A protein surface made largely of loops gives a binder an awkward chemical problem. The target here is a histidine phosphatase family protein from Rhodospirillaceae, from a family named for the histidine at the heart of its catalysis. The site is rich in proline, leucine, valine and alanine, with a tryptophan and several arginines among them. Greasy side chains can cover such a surface, but the loops also expose polar backbone groups that lose their hydrogen bonds to water when covered. A good binder must therefore supply both nonpolar cover and well-placed polar groups. The binder is a 67-residue minibinder.

Every structure and every verdict on binding below is computed; none comes from an experiment.

Target sequence: MSRRPRAVVLGLLRHGTTDWNREGRLQGRAERALDPAEEARLRGAALPALPRFDAVRVSPLQRTRQTAAALATGMPGWPGATAEDSLVEMDWGAWEGCRPADLRRDPGSGFAAAEAQGLDLMPPGGESPRMVQDRLSRWLAVLDRPTLAVTHKGVIRALLALAHDWPMLGRAPAKLDWQALHAMLVVDGRPRPWCYNLPLVAAPARSGNGAGPA

Starting binder sequence: MFFFLFFFSPSASPAERKALRTQALIIERSDKRFLRNTNPSPEDRELLEAMLEVSEEVLRLLKEQRR

Computed backbone of the complex, before any changes:
């Protein structure tokens, strides 16, 4: 008689704001540091007391590593962050540094047609959201303890799509706050919807910026 | 329970109290939905029910503090 598989808590947190977020530019694998004011805000922030995490995995990119380091400053008992290559942002290829609005206005870019492909959107020389899901599924299969992932919008969207069977066409299944903590329950390596938009308690910041491109 | 009281400080700002209330409401609704719609293991059910109880207590205490 097989036991029902246990759920593994997966927390999802996007990195803090960078200059390319403020400018509305696709970042992908390109390295941009956190804004100094954003790094300061995160040093005074706290995650919700629940859910609890036994591990922190961080995308290897600078902005996610800076986010994890800033949070660790103000949170006693932080487990220490370990880099996780599966959490790296979607590779936006030739479109990195570009504004989606500019790309949509340029019929020669192919961006609008690519957007219509949903999970199979393929930036030239990059990777599709489906390819992101594939590498994440391999990581999720070996996830064995409550884990906070400090990662990127493209990764979180790919997981949202996987959890909701969303083809990334039309209305998203949830409107995520890109400065909040989201959490899913992973069962048999498959993410299930759970808690979205859990606010952090943040110390006052001089000029707080919203997450992501405006 | 003990760390719970640290987050429920009487000197918490209005913004901090709002965040705590929002966290508790989200957890309460999400745990109820998950428990209703799935058949979790006994260990996972115990965890979710404990989180639900904590969330309900937070909401009660925040309501009493506004008096």
């Amino acid at each position: 008689m097989s036991r029902r598989p246990r759920a593994v808590v997966l927390g999802l947190l996007r990195h803090g704001t960078t200059d390319w977020n403020r400018e509305g530019r696709l970042q992908g694998r390109a390295e941009r540091a956190l804004d100094p004011a954003e790094e300061a805000r995160l040093r005074g922030a706290a995650l919700p007391a629940l859910p609890r995490f036994d591990a922190v995995r961080v995308s290897p990119l600078q902005r996610t590593r800076q986010t994890a380091a800033a949070l660790a400053t103000g949170m006693p008992g932080w487990p220490g962050a370990t880099a996780e290559d599966s959490l790296v942002e979607m590779d936006w290829g030739a479109w990195e540094g570009c504004r989606p609005a500019d790309l949509r206005r340029d019929p020669g870019s192919g961006f609008a047609a690519a957007e219509a492909q949903g999970l199979d959107l393929m930036p030239p020389g990059g990777e599709s959201p489906r390819m992101v899901q594939d590498r994440l599924s391999r990581w999720l299969a070996v996830l064995d303890r409550p884990t906070l992932a400090v990662t990127h919008k493209g990764v979180i969207r790919a997981l949202l799509a996987l959890a909701h069977d969303w083809p990334m066409l039309g209305r998203a299944p949830a409107k995520l706050d890109w400065q909040a903590l989201h959490a899913m329950l992973v069962v048999d390596g498959r993410p299930r919807p759970w808690c979205y938009n859990l606010p952090l308690v943040a110390a006052p910041a001089r000029s707080g910026n919203g997450a992501g491109p405006a | 329970m003990f760390f719970f009281l640290f987050f429920f400080s009487p000197s918490a700002s209005p913004a901090e109290r709002k965040a705590l209330r929002t966290q508790a409401l989200i957890i309460e609704r999400s745990d109820k939905r998950f428990l209703r719609n799935t058949n979790p293991s006994p260990e996972d059910r115990e965890l979710l029910e404990a989180m639900l109880e904590v969330s309900e207590e937070v909401l009660r205490l925040l309501k009493e503090q506004r008096r």

The site combines three stretches of the target: the N-terminal segment around Arg6 and Ala7, the loop from Pro48 to Arg52, and the long run from Arg192 to Ala205. In the starting model, the binder's helix 2 lies at the center. Its Gln23 packs on Pro48 and Pro199 and hydrogen-bonds to the backbone of Pro199, Ile26 and Ile27 cover Leu198, and Ser30 and Asp31 hydrogen-bond at Trp194. Helix 1 brings phenylalanines to the 48–52 loop, while helix 3 reaches Ala7 through Asp44 and Trp194 through Leu48 and Met51.

## Design 1: positions 34 and 44

The substitutions Phe34→Val and Asp44→Leu together leave a binder that is predicted to be weaker, so the starting design remains the running best. Phe34, on helix 2, packs on the target's Leu185, Arg192 and Trp194; Val34 only grazes Trp194. Asp44, on helix 3, packs on Arg6 and Ala7 and hydrogen-bonds to the backbone of Ala7; Leu44 touches Ala7 and Leu185 without that bond. The whole pose also shifts. Lost aromatic surface and a lost polar partner probably both contribute, but the pair cannot be separated.

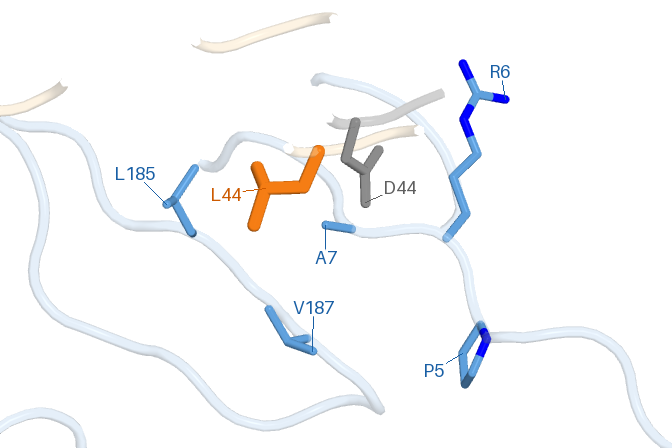
Asp44→Leu beside target residues Arg6, Ala7 and Leu185, with the old side chain in gray, the new one in orange and the target in blue. Throughout, dashed lines are the polar contacts of just the one model drawn; the discussion ignores those that don't recur across predictions.

## Design 2: position 16

Annotation for the binder: Glu16→Gln is predicted to make it bind the target better, and Gln16 is carried forward. Glu16, on helix 2, makes only marginal contact with the target's Val201. Gln16 hydrogen-bonds to the backbone of Ala202. Elsewhere, Phe3 gains Pro204 and Asp44 gains Pro5, while Leu48 loses Trp194. The likeliest reason is that a neutral amide suits this backbone site better than a negative charge does.

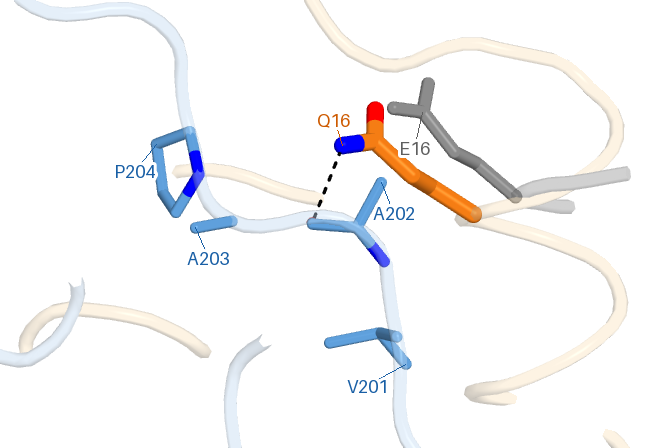
Glu16→Gln near target residues Val201, Ala202 and Pro204.

## Design 3: positions 16 and 23

Predicted affinity after Gln16→Val with Gln23→Tyr stands far below that of the running best, which is kept. Gln16 holds the backbone of Ala202, and Gln23 packs on Pro48 and Pro199 while hydrogen-bonding to the backbone of Pro199. With valine and tyrosine in their places, the model does not settle on a trustworthy pose, so the new contacts cannot be read. Valine cannot replace an amide's hydrogen bond, and tyrosine is much bulkier than glutamine; either change could be responsible.

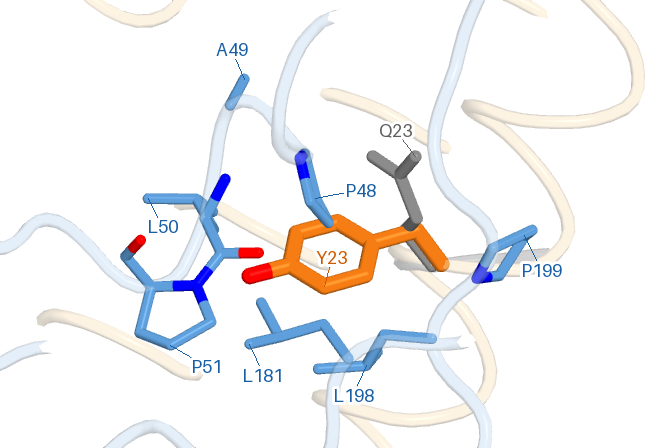
Gln23→Tyr, laid onto the earlier design's pose, near target residues Pro48, Leu198 and Pro199.

## Design 4: position 26

Ile26→Thr leaves the binder's hold on the target, versus the running best, much looser by prediction, and Ile26 stays. This residue sits on helix 2 against the target's Leu198, and Thr26 still packs there. The one contact lost is a distant one, between Asp44 and Pro5. A contact that survives in name can still be poorer: threonine is smaller and more polar than isoleucine, which probably suits a leucine surface less well.

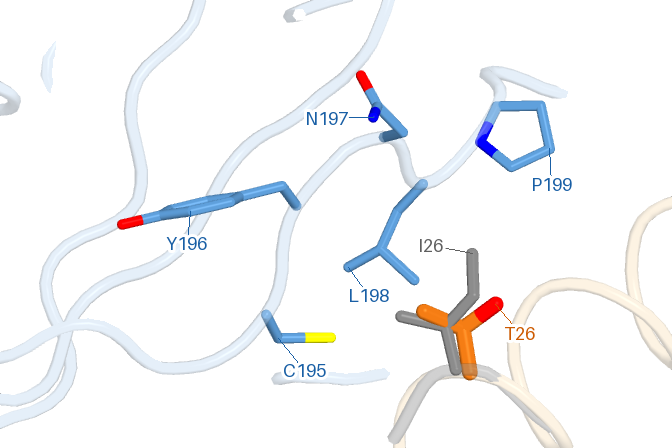
Ile26→Thr near target residues Cys195, Leu198 and Pro199.

## Design 5: positions 27 and 51

Ile27→Val and Met51→Tyr leave a binder predicted to be far weaker, and neither is carried forward. Ile27, on helix 2, packs on the target's Leu50, Cys195 and Leu198; Met51, on helix 3, packs on Trp194. The altered binder has no reliable predicted placement, so its contacts are unknown. Valine is slightly smaller than isoleucine and tyrosine is bulkier and more rigid than methionine, so the fit may suffer at either position; which one matters more is unresolved.

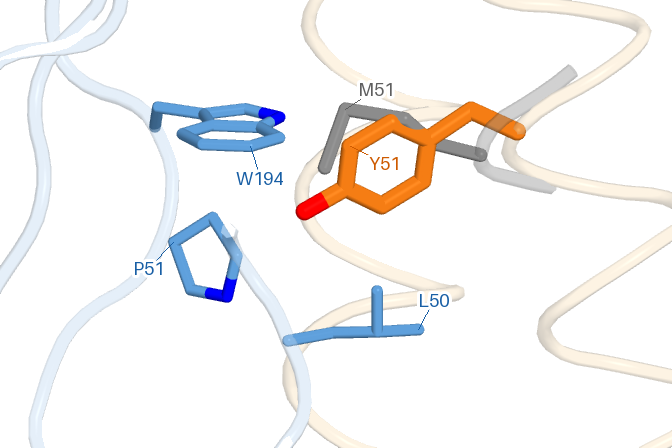
Met51→Tyr, laid onto the earlier design's pose, near target residues Leu50, Pro51 and Trp194.

## Design 6: positions 6 and 31

Annotation for the binder: Phe6→Tyr with Asp31→Ser is predicted to make it bind the target better, and both substitutions join the running best. On helix 1, Tyr6 keeps the packing of Phe6 on Pro204. On helix 2, Ser31 keeps Asp31's hydrogen bond to Trp194 but not its packing there. The pose shifts: Leu48 now packs on Trp194 and Met51 on Leu50, while Phe3 leaves Pro204 and Phe7 leaves Val201. The fuller packing by helix 3 may explain the gain, though the credit cannot be divided between the two substitutions.

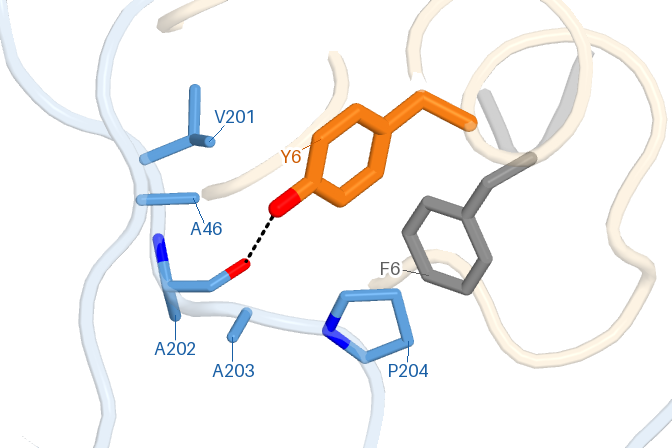
Phe6→Tyr near target residues Val201, Ala203 and Pro204.

## Design 7: positions 23 and 31

Predicted affinity after Gln23→Glu and Ser31→Gln stands far below that of the running best, which keeps Gln23 and Ser31. Gln23 packs on Pro48 and Pro199 and bonds to the backbone of Pro199; Ser31 hydrogen-bonds to Trp194. After the change, the model offers no dependable pose from which to read contacts. Glutamate adds a negative charge in a proline-lined spot, and Gln31 is larger than serine, so either may disturb the fit.

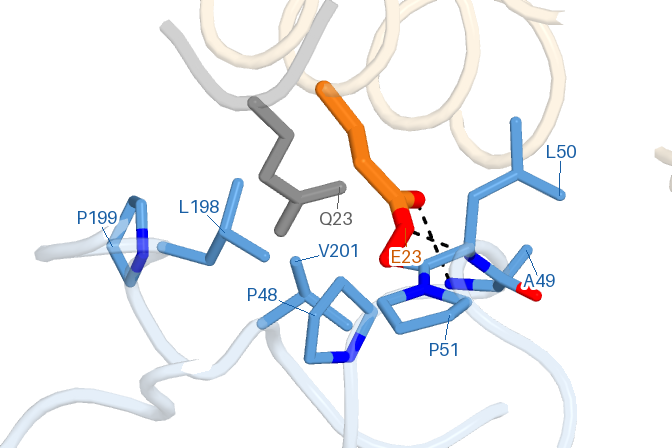
Gln23→Glu near target residues Pro48, Leu198 and Pro199.

## Design 8: positions 3 and 7

Phe3→Arg and Phe7→Tyr leave the binder's predicted hold on the target, versus the running best, about as it was, so the two phenylalanines stay. On helix 1, Arg3 still packs on Ala49 as Phe3 does. Phe7 has no lasting contact with the target in the running best, whereas Tyr7 packs on Val201, and nearby Phe4 gains Ala49. These extra contacts bring no predicted benefit, perhaps because this edge of the interface contributes little.

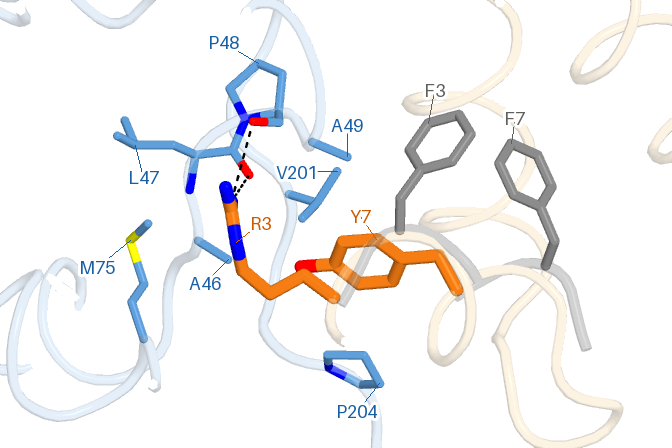
Phe3→Arg and Phe7→Tyr near target residues Ala49, Val201 and Pro204.

## Design 9: positions 23 and 30

Gln23→Tyr and Ser30→Ile leave a binder predicted to be far weaker; both original residues are retained. Gln23 makes its usual contacts with Pro48 and Pro199. Ser30, one helical turn from Ile26 and Ile27, hydrogen-bonds to the backbone of Trp194 and packs on Trp194 and Cys195. The new binder cannot be placed with confidence. Neither replacement offers the polar group it displaces in the same form, and isoleucine has no side-chain hydrogen bond to offer at all, a plausible cause of the loss.

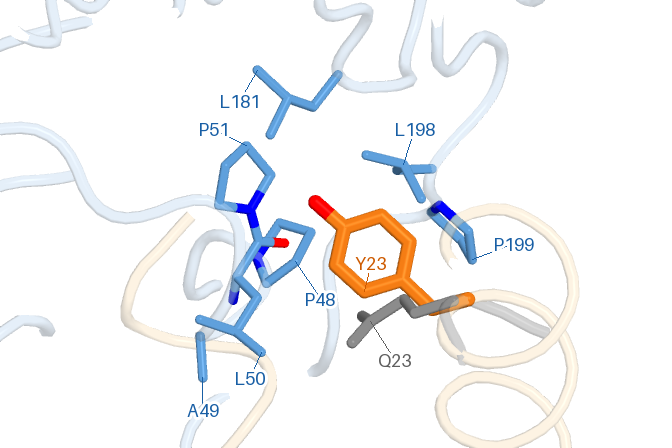
Gln23→Tyr, laid onto the earlier design's pose, near target residues Pro48, Leu198 and Pro199.

## Design 10: positions 20 and 23

Annotation for the binder: Leu20→Ile with Gln23→Leu is predicted to make it bind the target far worse, and the running best is unchanged. Leu20 has no firm contact, and Ile20 merely skims Val201. Leu23 still packs on Pro48 and Pro199 and adds Leu198, but its hydrogen bond to the backbone of Pro199 is gone. Ala19 also loses Val201, and Ile27 loses Leu198. The missing hydrogen bond is a likely contributor, since packing at position 23 survives.

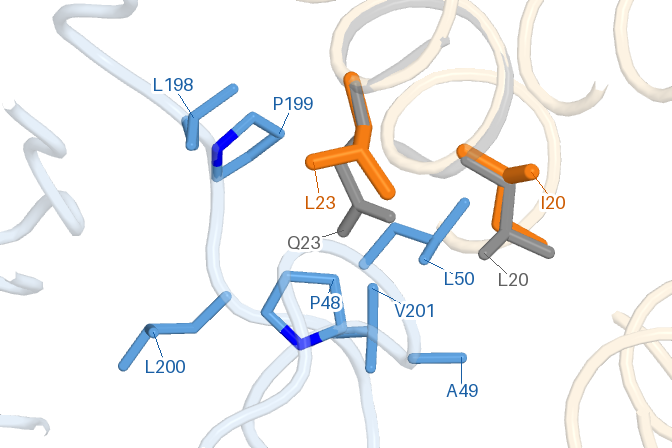
Leu20→Ile and Gln23→Leu near target residues Pro48, Leu198, Pro199 and Val201.

## Design 11: positions 34 and 43

Predicted affinity after Phe34→Tyr and Glu43→Asp stands about level with that of the running best, and neither is adopted. Tyr34 keeps Phe34's packing on Leu185 and Arg192 but gives up Trp194. On helix 3, Glu43 packs on Arg4, while the shorter Asp43 makes only faint contact with Arg4, Pro5 and Arg6. Tyrosine preserves the aromatic ring and aspartate the negative charge, which may be why so little changes.

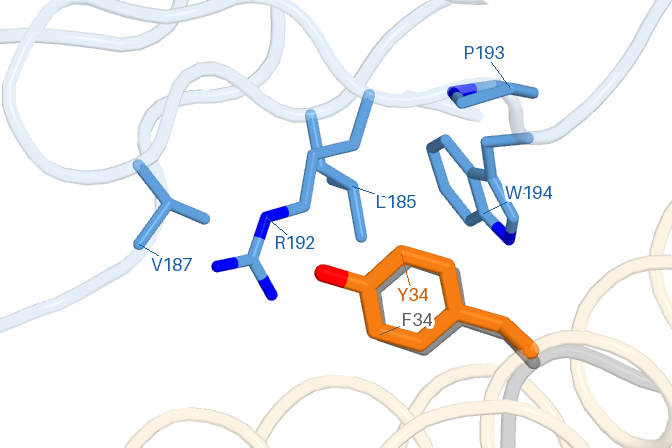
Phe34→Tyr near target residues Leu185, Arg192 and Trp194.

## Design 12: positions 6 and 30

Tyr6→Ile and Ser30→Lys leave the binder's hold on the target, versus the running best, much looser by prediction, so Tyr6 and Ser30 remain. Ile6 still packs on Pro204. Lys30 still packs on Trp194 and Cys195 but loses Ser30's hydrogen bond to the backbone of Trp194. The pose shifts, and Phe7 gains Val201. The lost hydrogen bond is the clearest candidate cause, although the change at position 6 cannot be excluded.

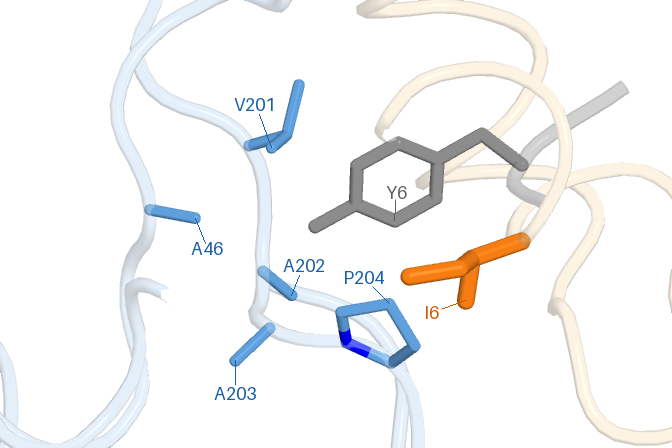
Tyr6→Ile near target residues Val201, Ala203 and Pro204.

## Design 13: position 19

Ala19→Ile leaves a binder predicted to be about equally good, and Ala19 is kept for now. On helix 2, Ala19 packs on Val201; the larger Ile19 reaches both Pro199 and Val201. Phe4 also gains Ala49. Against this, the pose shifts, Gln16 loses its hydrogen bond to the backbone of Ala202, and Ile26 loses Cys195. The added nonpolar contact may simply be offset by these losses.

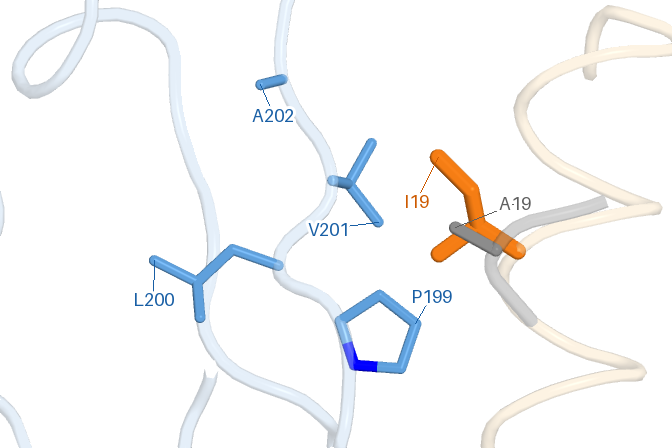
Ala19→Ile near target residues Pro199, Val201 and Ala202.

## Design 14: position 38

Annotation for the binder: Thr38→Tyr is predicted to make it bind the target no differently, and Thr38 stays. In the loop between helices 2 and 3, Thr38 has no settled contact, whereas Tyr38 packs on Arg192. Phe4 gains Ala49 and Gln16 gains Val201, but Val54 loses Leu50. A new aromatic contact at the rim may be worth little when packing is lost elsewhere.

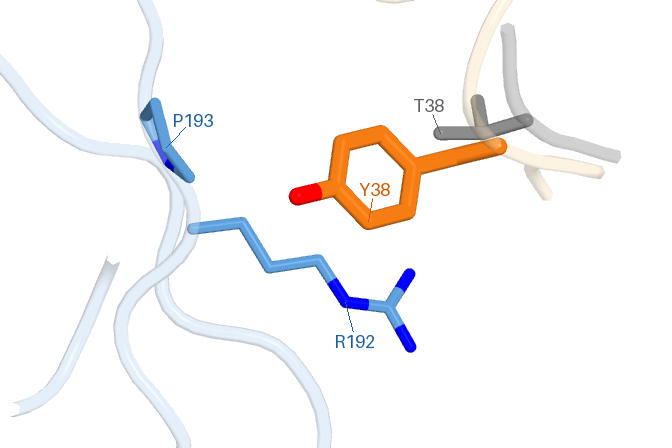
Thr38→Tyr near target residues Arg192 and Pro193.

## Design 15: positions 19 and 24

Predicted affinity after Ala19→Ile and Ala24→Met stands above that of the running best, and both are carried forward. Ile19 again packs on Pro199 and Val201. Met24, also on helix 2, touches the target no more than Ala24 does. Phe4 gains Ala49 and Leu50, and Phe7 gains Val201. Since Ile19 alone changes little, the improvement points to Met24, at least in Ile19's company. Its direct contacts do not explain why; an indirect effect through the binder is possible.

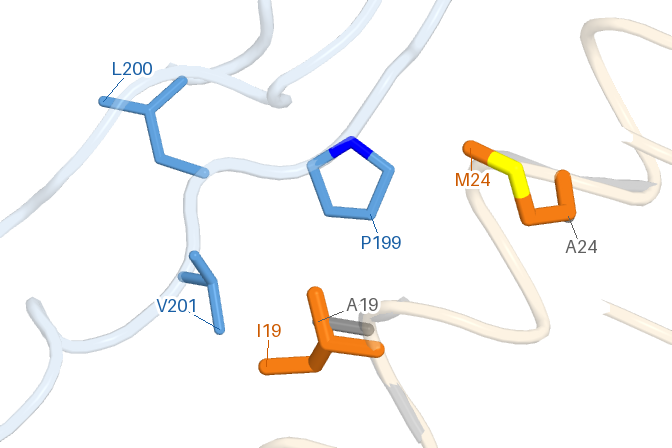
Ala19→Ile and Ala24→Met near target residues Pro199 and Val201.

## Design 16: positions 33 and 42

Arg33→Lys and Pro42→Asp leave the binder's predicted hold on the target, versus the running best, much as it was, and neither is adopted. Arg33, on helix 2, makes at most a passing contact with Trp194, which Lys33 lacks. Position 42, at the start of helix 3, has no stable contact before or after. Residues this peripheral probably have little to lose.

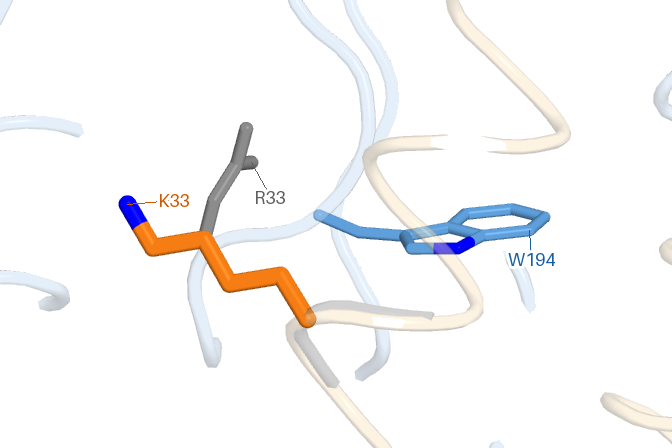
Arg33→Lys near target residue Trp194.

## Design 17: positions 43 and 47

Glu43→Asp and Leu47→Met leave a binder predicted to be about equally good, so the running best stands. On helix 3, Glu43 packs on Arg6, and the shorter Asp43 does not hold that contact. Leu47 lies lightly against Val9 and Leu185; Met47 does the same and brushes Ala7. Trading one nonpolar side chain for another probably matters little where contact is this light.

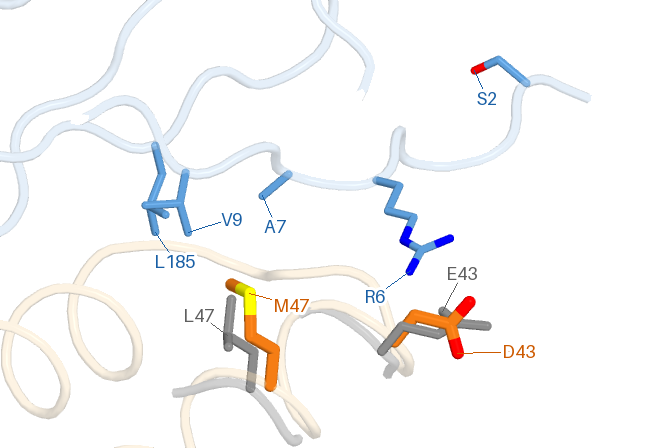
Glu43→Asp and Leu47→Met near target residues Arg6, Ala7, Val9 and Leu185.

## The final design

The overall best is design 15, which carries Tyr6, Gln16, Ile19, Met24 and Ser31. It is predicted to bind far better than the starting design.

Final binder sequence: MFFFLYFFSPSASPAQRKILRTQMLIIERSSKRFLRNTNPSPEDRELLEAMLEVSEEVLRLLKEQRR

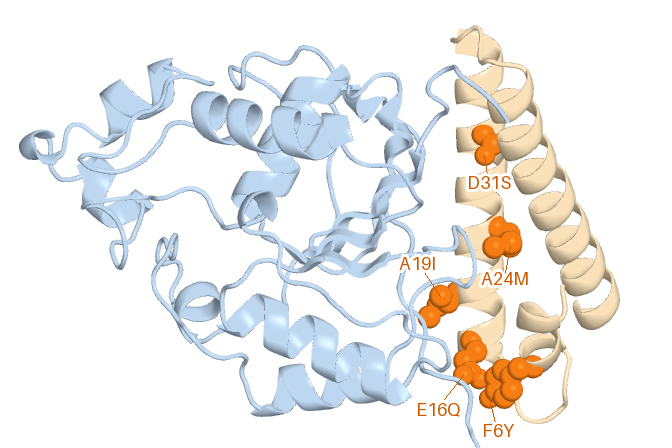
The whole final complex, with the target in pale blue, the binder in pale orange and the side chains that differ from the start as orange spheres.

## What this target wants from a binder

The predictions favor a central helix that pairs nonpolar cover with precise polar contacts. Position 26 has the clearest nonpolar requirement: isoleucine against Leu198, with threonine alone costing a great deal. Isoleucine at 27 and methionine at 51 are also favored, but they were changed only together. At position 16, a neutral glutamine that can reach the backbone of Ala202 is favored over glutamate.

Glutamine at 23 and serine at 30 are best left alone. Tyrosine, glutamate and leucine at 23, and isoleucine and lysine at 30, all appear in much weaker predicted designs, though always beside another change. Serine at 31 belongs to an improved pair and glutamine there to a poor one, so a small polar residue is a reasonable but unproven choice. Aspartate at 44 offers a hydrogen bond to the backbone of Ala7, and its one replacement, leucine, came in a weaker pair.

An aromatic residue suits position 34, where tyrosine appears in a design level with phenylalanine and valine in a weaker one. Tyrosine at 6 and isoleucine at 19 sit well against Pro204 and the Pro199–Val201 stretch, while methionine at 24 seems to help without touching the target. The rim positions 3, 7, 33, 38, 42, 43 and 47 tolerate the changes tried. What the predictions warn against is giving up a central hydrogen bond for bulk or grease, or assuming that an added contact at the edge must strengthen binding.